# Designing a minibinder against LolB

The target was the outer-membrane lipoprotein LolB from Francisella tularensis subsp. holarctica.

Target sequence: CATTQTNVTAITTKTVFNQETTYHNLLKLKKWQANGFIGIIYDNQAESANYTYLQDGDNFSIKLYGPLGIGSIEIKGDTNSVSLANSKGQKLTAKDAKTLMLEQLGWYVPVEGLKYWIKAIAIPNIRQTSELNTNNLLSKLSQNGWSISYSNYQLVDSKYPLPTKIRMSRDNLTLKIVIKSWQI

Starting binder: VFFNPNLSFPRRMFNLLYQGDEEDEEEYYRPREAQVEEFLEEWRKDGGEDEEDEEEEEIFRRR

This is the structural model for those sequences.
């Protein structure tokens, strides 16, 4: 039984956020969980899964699972290493997250950037370009070779305007992320 | 090693996410079709449509 509930409310078309305040509030948010659906398109092949993505400082865990929740893949790590585990007890660890995921899954998650991009903020101090929607929230972000689109924002805990749909692409890879819920 | 290196990424994901027979195509495609349609429904919700979405839906529905 949870002791804290996440409050989600709609953002009206008239609300205009302060971009600097929004960025700093989201940047300071270091511990959170996002849940939803992910679609993966790579080399004209596609697949989808349910996911749970937990971030706690530099530590992360992304768990993918099917509709029944029986089998799973867990991508877990920190700044130094990543592990890939399945529900059959097999586990591999490496320092190069992208290479491990490509070799084992055939696609990858850009985990170093995603902890920022899923919150609809850019990685600090790295070249980027962006577009804003009418609420003064990110609608598009380009950074580190990724093109990212955001839509359907909701206000979480009366403080965090967060997207519910994200499309991210680089090269032959597109990730389509639906966020159904947050725990903050 | 998690996977057969000769398998495509959708088949690798099936093998990791389901505990079915790897060579039984109906065990693969039936739950995959349901998962794909649920994902596509959630993606379309409140989002409207554009041409990229339509092209991408076709890729997801391929067997």
């Amino acid at each position: 039984c949870a002791t804290t509930q996440t409050n989600v409310t709609a953002i009206t078309t008239k609300t205009v956020f302060n971009q600097e305040t929004t960025y700093h509030n989201l940047l300071k948010l270091k511990k959170w969980q996002a849940n939803g659906f992910i679609g993966i398109i790579y080399d004209n092949q596609a697949e989808s899964a349910n996911y749970t993505y937990l971030q706690d400082g530099d530590n992360f865990s992304i768990k993918l699972y099917g509709p029944l929740g029986i089998g799973s893949i867990e991508i877990k790590g920190d700044t130094n290493s990543v592990s890939l585990a399945n529900s059959k007890g097999q586990k591999l660890t490496a320092k190069d997250a992208k290479t491990l995921m490509l070799e084992q899954l055939g696609w990858y998650v850009p985990v170093e950037g995603l902890k920022y991009w899923i919150k609809a903020i850019a990685i600090p101090n790295i070249r980027q370009t962006s577009e804003l929607n009418t609420n003064n929230l990110l609608s598009k972000l380009s950074q580190n070779g990724w093109s990212i689109s955001y839509s359907n924002y909701q206000l979480v805990d009366s403080k965090y305007p967060l997207p519910t749909k994200i499309r991210m692409s680089r090269d032959n890879l597109t990730l389509k992320i639906v966020i159904k819920s947050w725990q903050i | 090693v998690f996977f057969n290196p000769n398998l495509s990424f959708p088949r690798r994901m099936f093998n990791l996410l389901y505990q079915g027979d790897e060579e039984d195509e109906e065990e693969y495609y039936r739950p995959r079709e349901a998962q794909v349609e649920e994902f596509l429904e959630e993606w379309r919700k409140d989002g409207g449509e554009d041409e990229e979405d339509e092209e991408e839906e076709e890729i997801f529905r391929r067997r």

Every structure and binding outcome here was computed, not measured.

## 1. L17M, Y18F and F39L

We began with the starting binder as our template, the design to beat. Its L17 met target Y65 and G71 through I73, Y18 touched target P67, and F39 covered target F37 through G39, S48 and K176.

These mutations were expected to weaken binding, so the template stayed. M17 left target I73, F18 moved to I70, and L39 lost G39 and K176. Leucine may have been too small for that broad patch.

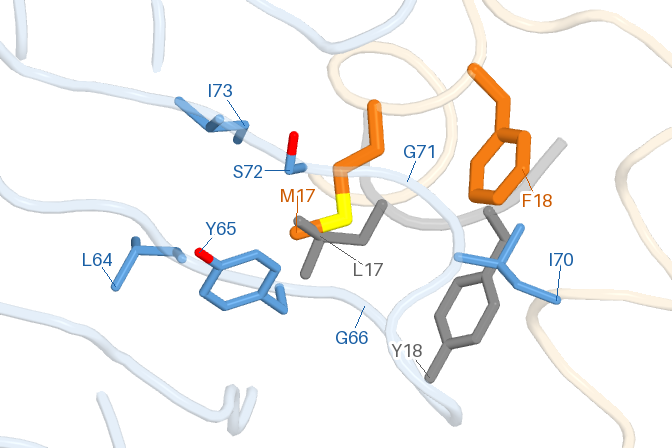
L17M and Y18F near target Y65, I70 and I73, with old side chains gray, new ones orange and target residues blue. Here and below, any dashes link polar atoms that lie close in one sampled model; the description keeps to bonds found in a majority of the models.

## 2. F2L, F39Y and R62K

Binder F2 lay in a loop against target L84 through N86 and Q90 through L92. F39 sat on helix 2, over the strands around target F37, and R62 hydrogen-bonded to target N44's backbone.

Here, predicted affinity improved, and this variant became the template. Y39 kept most of the ring's contacts and hydrogen-bonded to target K176's backbone, while L2 and K62 made no lasting contact. The new bond may have helped, but we could not separate the mutations.

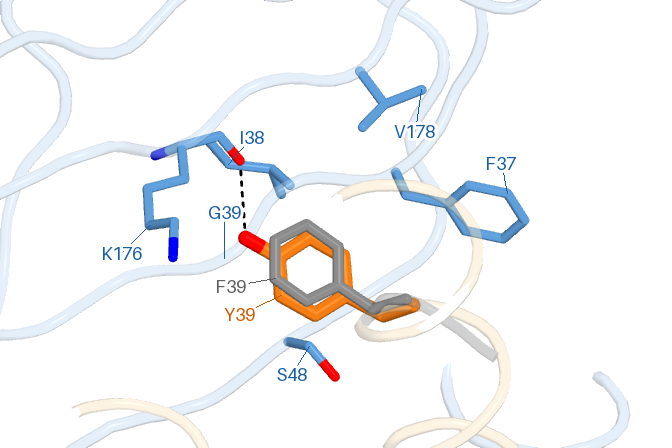
F39Y beside target F37, S48 and K176.

## 3. F9R and L17I

On helix 1, the binder's F9 nestled among target Y42, Q45, A46, G106 and W107, and L17 rested on target G71 through I73.

With both mutations, affinity was predicted to fall sharply. The binder shifted, R9 found no stable partner, and I17 reached only target I70. A charged side chain probably suited the greasy site beside W107 poorly.

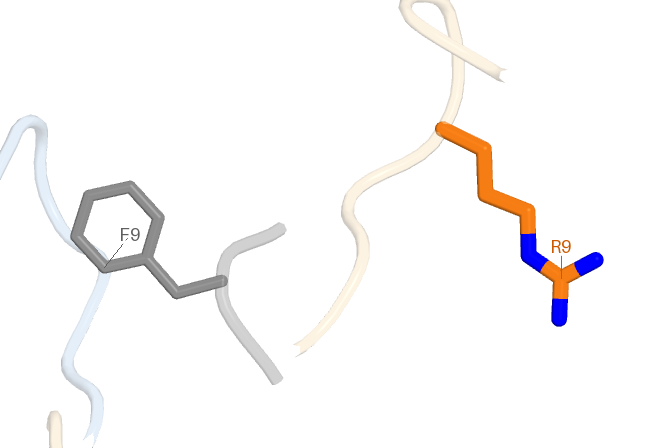
F9R, with the old binder overlaid on the new pose and no target residue near enough to draw.

## 4. E27G, P31D and E42R

Along helix 2, E27 grazed target I70, P31 touched target L68, and E42 met target F37 and formed a salt bridge with K180.

This variant bound worse in the prediction. G27 made no lasting contact, D31 brought charge against target P67 and L68, and R42 kept only F37. Placing a positive charge near target K180 was one plausible cost.

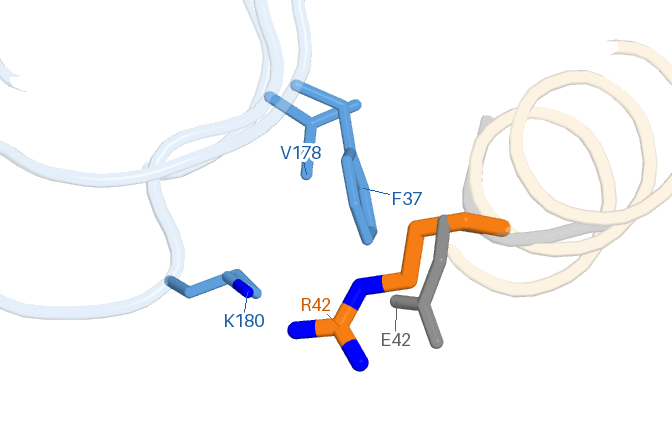
E42R with target F37, V178 and K180.

## 5. V1H, V36S and I59H

Binder V1 touched target Q90, V36 brushed target S48, and I59, on helix 3, leaned on target Q45 and A46.

The combination was expected to weaken binding greatly. H1 lost its contact, S36 remained marginal, and H59 traded its partners for target N44, bonding to its backbone. Binder N15, Y18 and Q19 also lost hydrogen bonds around target S87 and K88, so the damage may have spread.

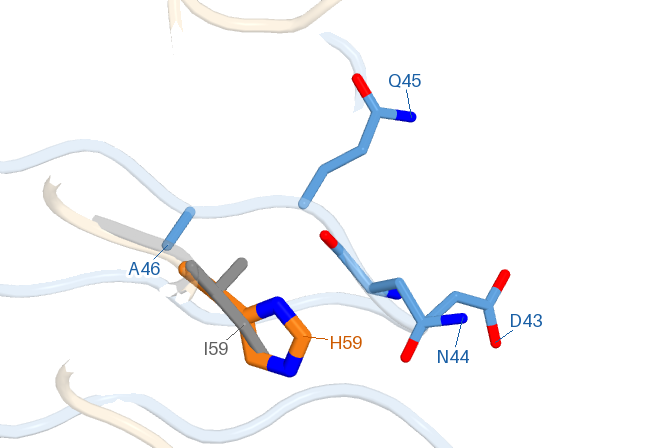
I59H near target N44, Q45 and A46.

## 6. F9L and Y39F

The template's F9 occupied the site beside target W107, while Y39 bonded to target K176's backbone.

Modelled affinity rose, and we carried both mutations forward into a new template. L9 kept the backbone bond to target Q45 and contacts with A46, G106 and W107. The restored F39 touched target K176 without a hydrogen bond, and binder F60 now reached K176 too. Apparently, neither the ring at 9 nor the hydroxyl at 39 was essential.

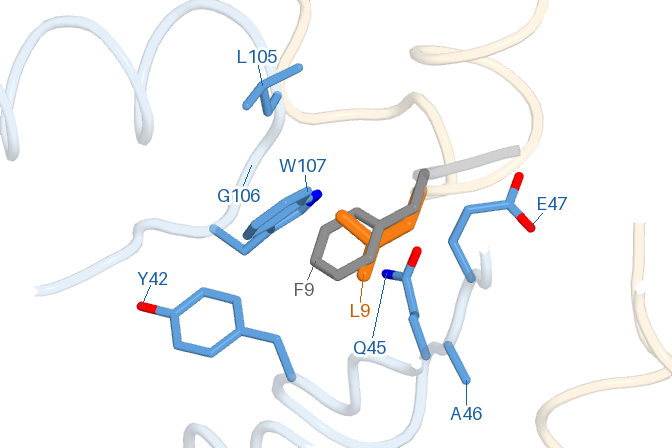
F9L among target Q45, A46, G106 and W107.

## 7. L16A, Q35D and E38R

Binder L16 rested on target I73 and made a backbone bond to N86. On helix 2, Q35 hydrogen-bonded to target S48's backbone and touched P67, while E38 met target F37.

Given these mutations, computed affinity dropped steeply. A16 and D35 each lost their hydrogen bond, although R38 gained one to target N50. Aspartate is shorter than glutamine and lacks its donor group, which may explain the lost S48 bond.

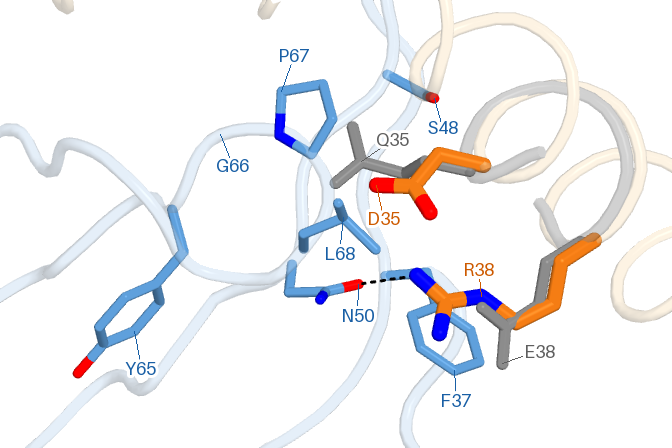
Q35D and E38R near target F37, S48, N50 and P67.

## 8. Q35F, F39L and F60Y

Binder Q35 held target S48, F39 spanned the patch from target F37 to K176, and F60, on helix 3, covered target G39 through I41, A46, E47 and K176.

The variant was predicted to bind far worse. F35 touched more of the target but lost the S48 bond, and L39 retained only target F37. Y60 bonded to the backbones of target I40 and E47 but left K176. Again, leucine at 39 seemed to cover too little.

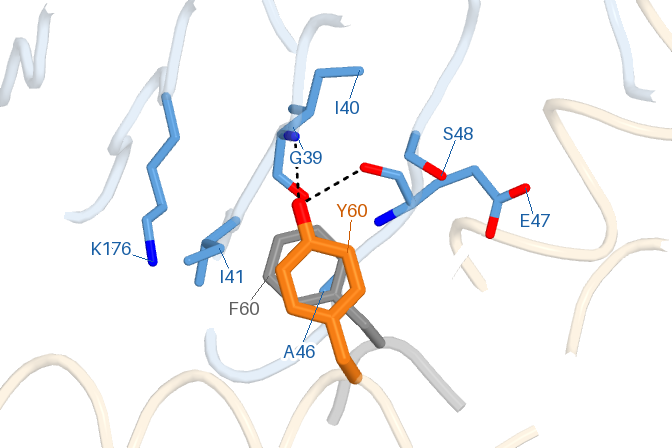
F60Y beside target I40, E47 and K176.

## 9. R12E, Y18D and R32Y

Binder R12 touched target G106, Y18 made a backbone bond to target K88, and R32 formed a salt bridge with target E47.

We saw a large expected loss of binding. The pose shifted, E12 and D18 had no lasting partners, and Y32 bonded to target S48's backbone instead. Removing two positive charges and adding two negative ones probably disfavored the surface around target E47.

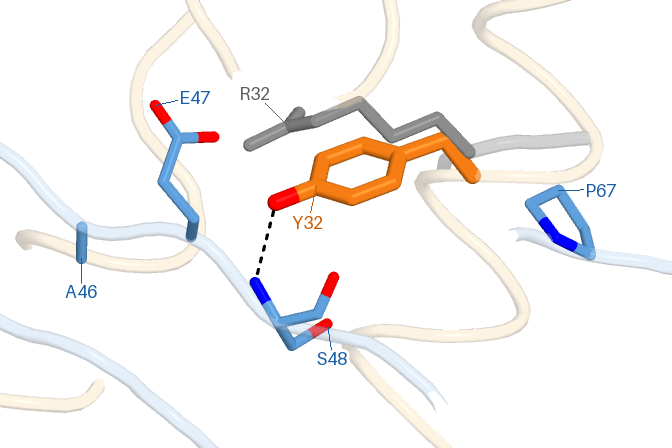
R32Y near target E47, S48 and P67.

## 10. L9I and Q19D

The binder's L9 sat beside target W107, and Q19, in the loop after helix 1, bonded to target S87's backbone and touched K88.

Predicted affinity stayed about the same, and we kept the template. I9 preserved most contacts, exchanging target A46 for Y42, while D19 kept K88 but lost the S87 bond. Position 9 appeared to tolerate another hydrophobic shape.

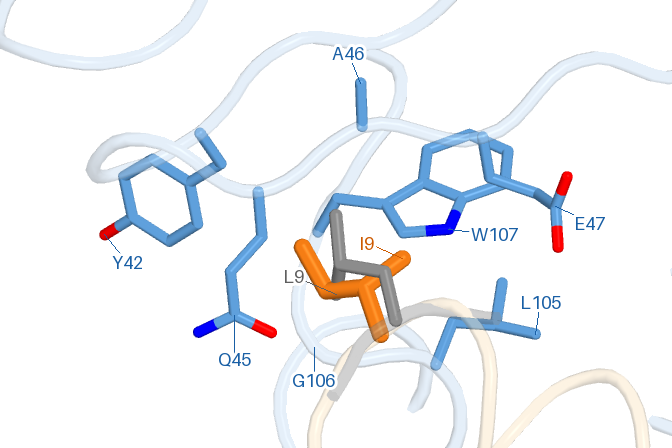
L9I among target Y42, Q45 and W107.

## 11. L9R and P10F

Binder L9 contacted target Q45, A46, G106 and W107, and its neighbor P10 touched target E47.

With this pair, modelled affinity decreased. R9 kept only target G106, while F10 spread across I40, Y42, Q45 through E47, and W107. The new ring may have partly replaced the hydrophobic side chain that arginine displaced.

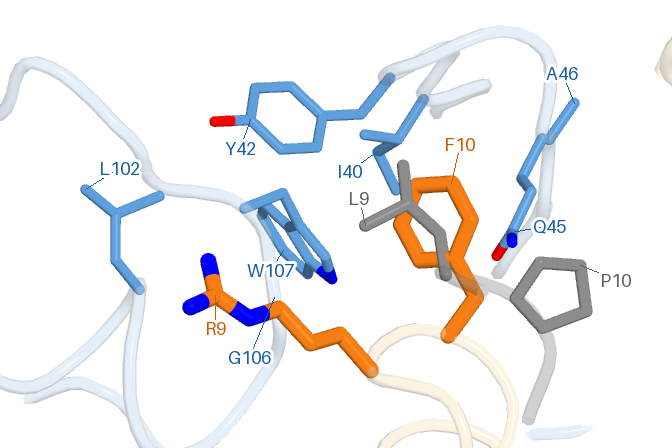
L9R and P10F near target Y42, G106 and W107, with the old binder overlaid on the new pose.

## 12. L16M, P31L and V36F

Binder L16 met target I73 and N86, P31 lay against target P67 and L68, and V36 skimmed target S48.

This variant bound much worse in the model. M16 kept its partners and added target L105, L31 retained both contacts, and F36 stayed peripheral. Binder F39 lost target S48, but the contacts did not explain so large a drop.

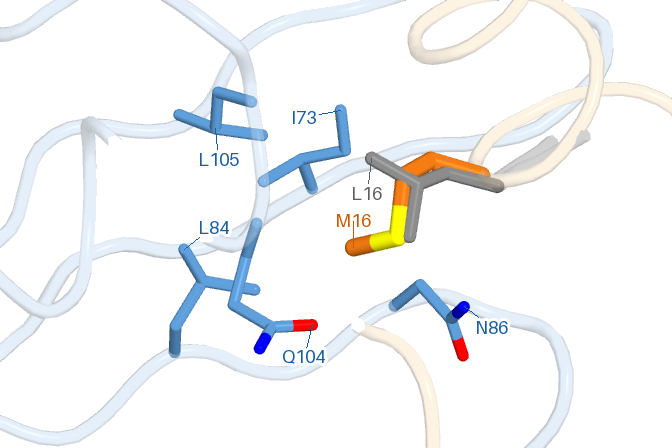
M16 replacing binder L16 beside target I73, N86 and L105.

## 13. Q35H and E56D

Binder Q35 bonded to target S48's backbone, while E56, on helix 3, touched target I41 and formed salt bridges with R167 and K176.

These mutations were expected to weaken binding severely. Yet H35 hydrogen-bonded to target S48 and N50, and D56 kept both bridges. Local contacts offered no explanation, though binder N15 and L16 lost their backbone bonds to target K88 and N86.

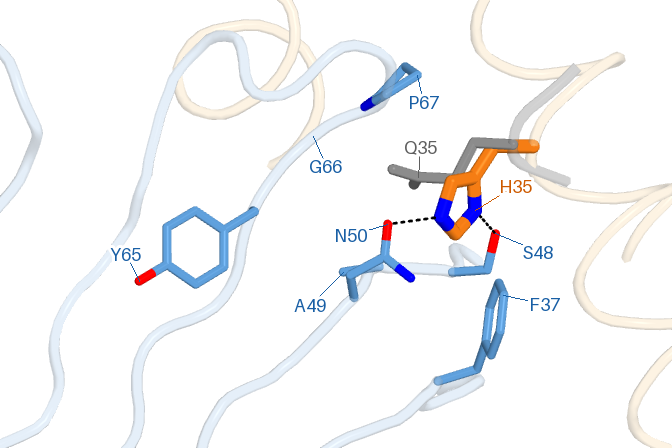
Q35H with target F37, S48, N50 and P67.

## 14. P10G, L16A and E42K

Binder P10 touched target E47, L16 met target I73 and N86, and E42 paired with target K180.

Computed affinity fell a long way. G10 hardly reached the target, A16 lost the N86 bond, and K42 lost the salt bridge. Glycine may also have loosened helix 1, while lysine put like charges near each other.

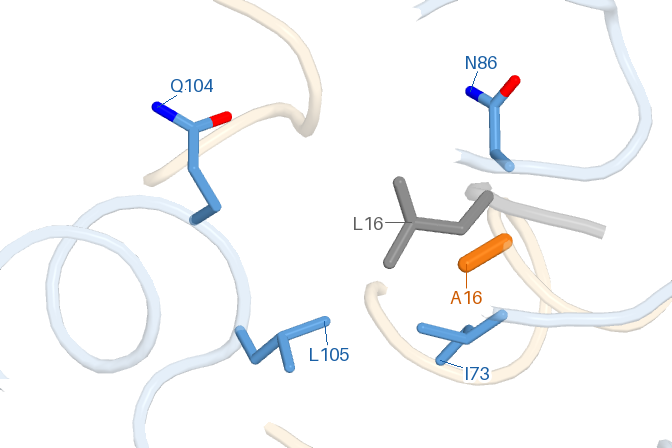
L16A beside target I73 and N86.

## 15. P10L, L16F and E42S

Again, the template's P10 rested on target E47, L16 on target I73, and E42 against target F37 and K180.

With these mutations, predicted affinity was far lower. L10 kept its contact, F16 reached target L84 and A85 but lost the N86 backbone bond, and S42 lost K180. Since neutral serine also accompanied a decline, the salt bridge itself may have mattered.

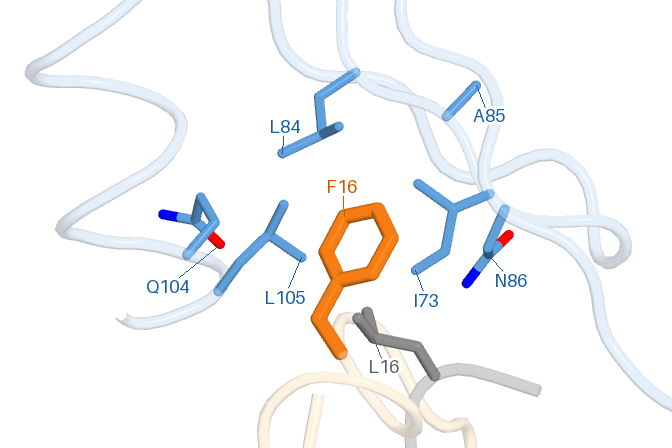
L16F near target I73, L84, A85 and N86.

## What the predictions favor

The best design was variant 6, which differed from the start by F2L, F9L and R62K. It had better predicted binding and a confidently modelled interface.

Final binder: VLFNPNLSLPRRMFNLLYQGDEEDEEEYYRPREAQVEEFLEEWRKDGGEDEEDEEEEEIFRKR

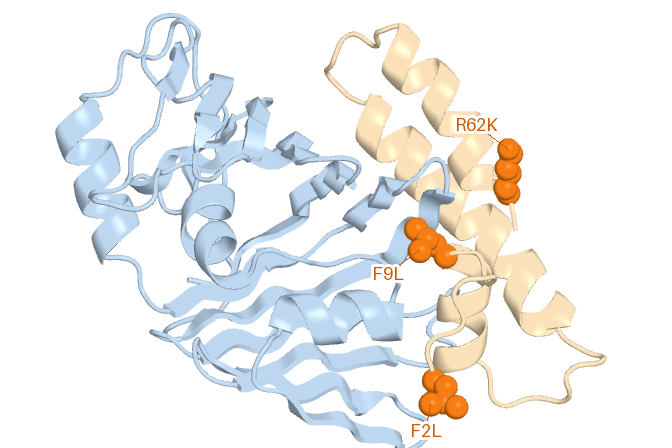
The final complex, with the target pale blue, the binder pale orange and side chains changed from the start as orange spheres.

Mutations always came in groups, so these preferences remain inferences. On helix 1, the predictions favored a hydrophobic residue at 9 beside target W107, with leucine or isoleucine serving well, and leucines at 16 and 17 against target I73.

On helix 2, they favored R32 paired with target E47, Q35 bonded to target S48, an aromatic ring at 39, and E42 facing target K180. Binder W43, never varied, lay across target K165 through R167, K176 and V178. On helix 3, acidic E52, D53 and E56 met the basic patch at target R167 and K176, while hydrophobic I59 and F60 covered the surface around target A46.

The predictions argued against arginine at 9, leucine at 39, losing the acid at 42, and replacing L16 or Q35, even when the substitute touched more of the target.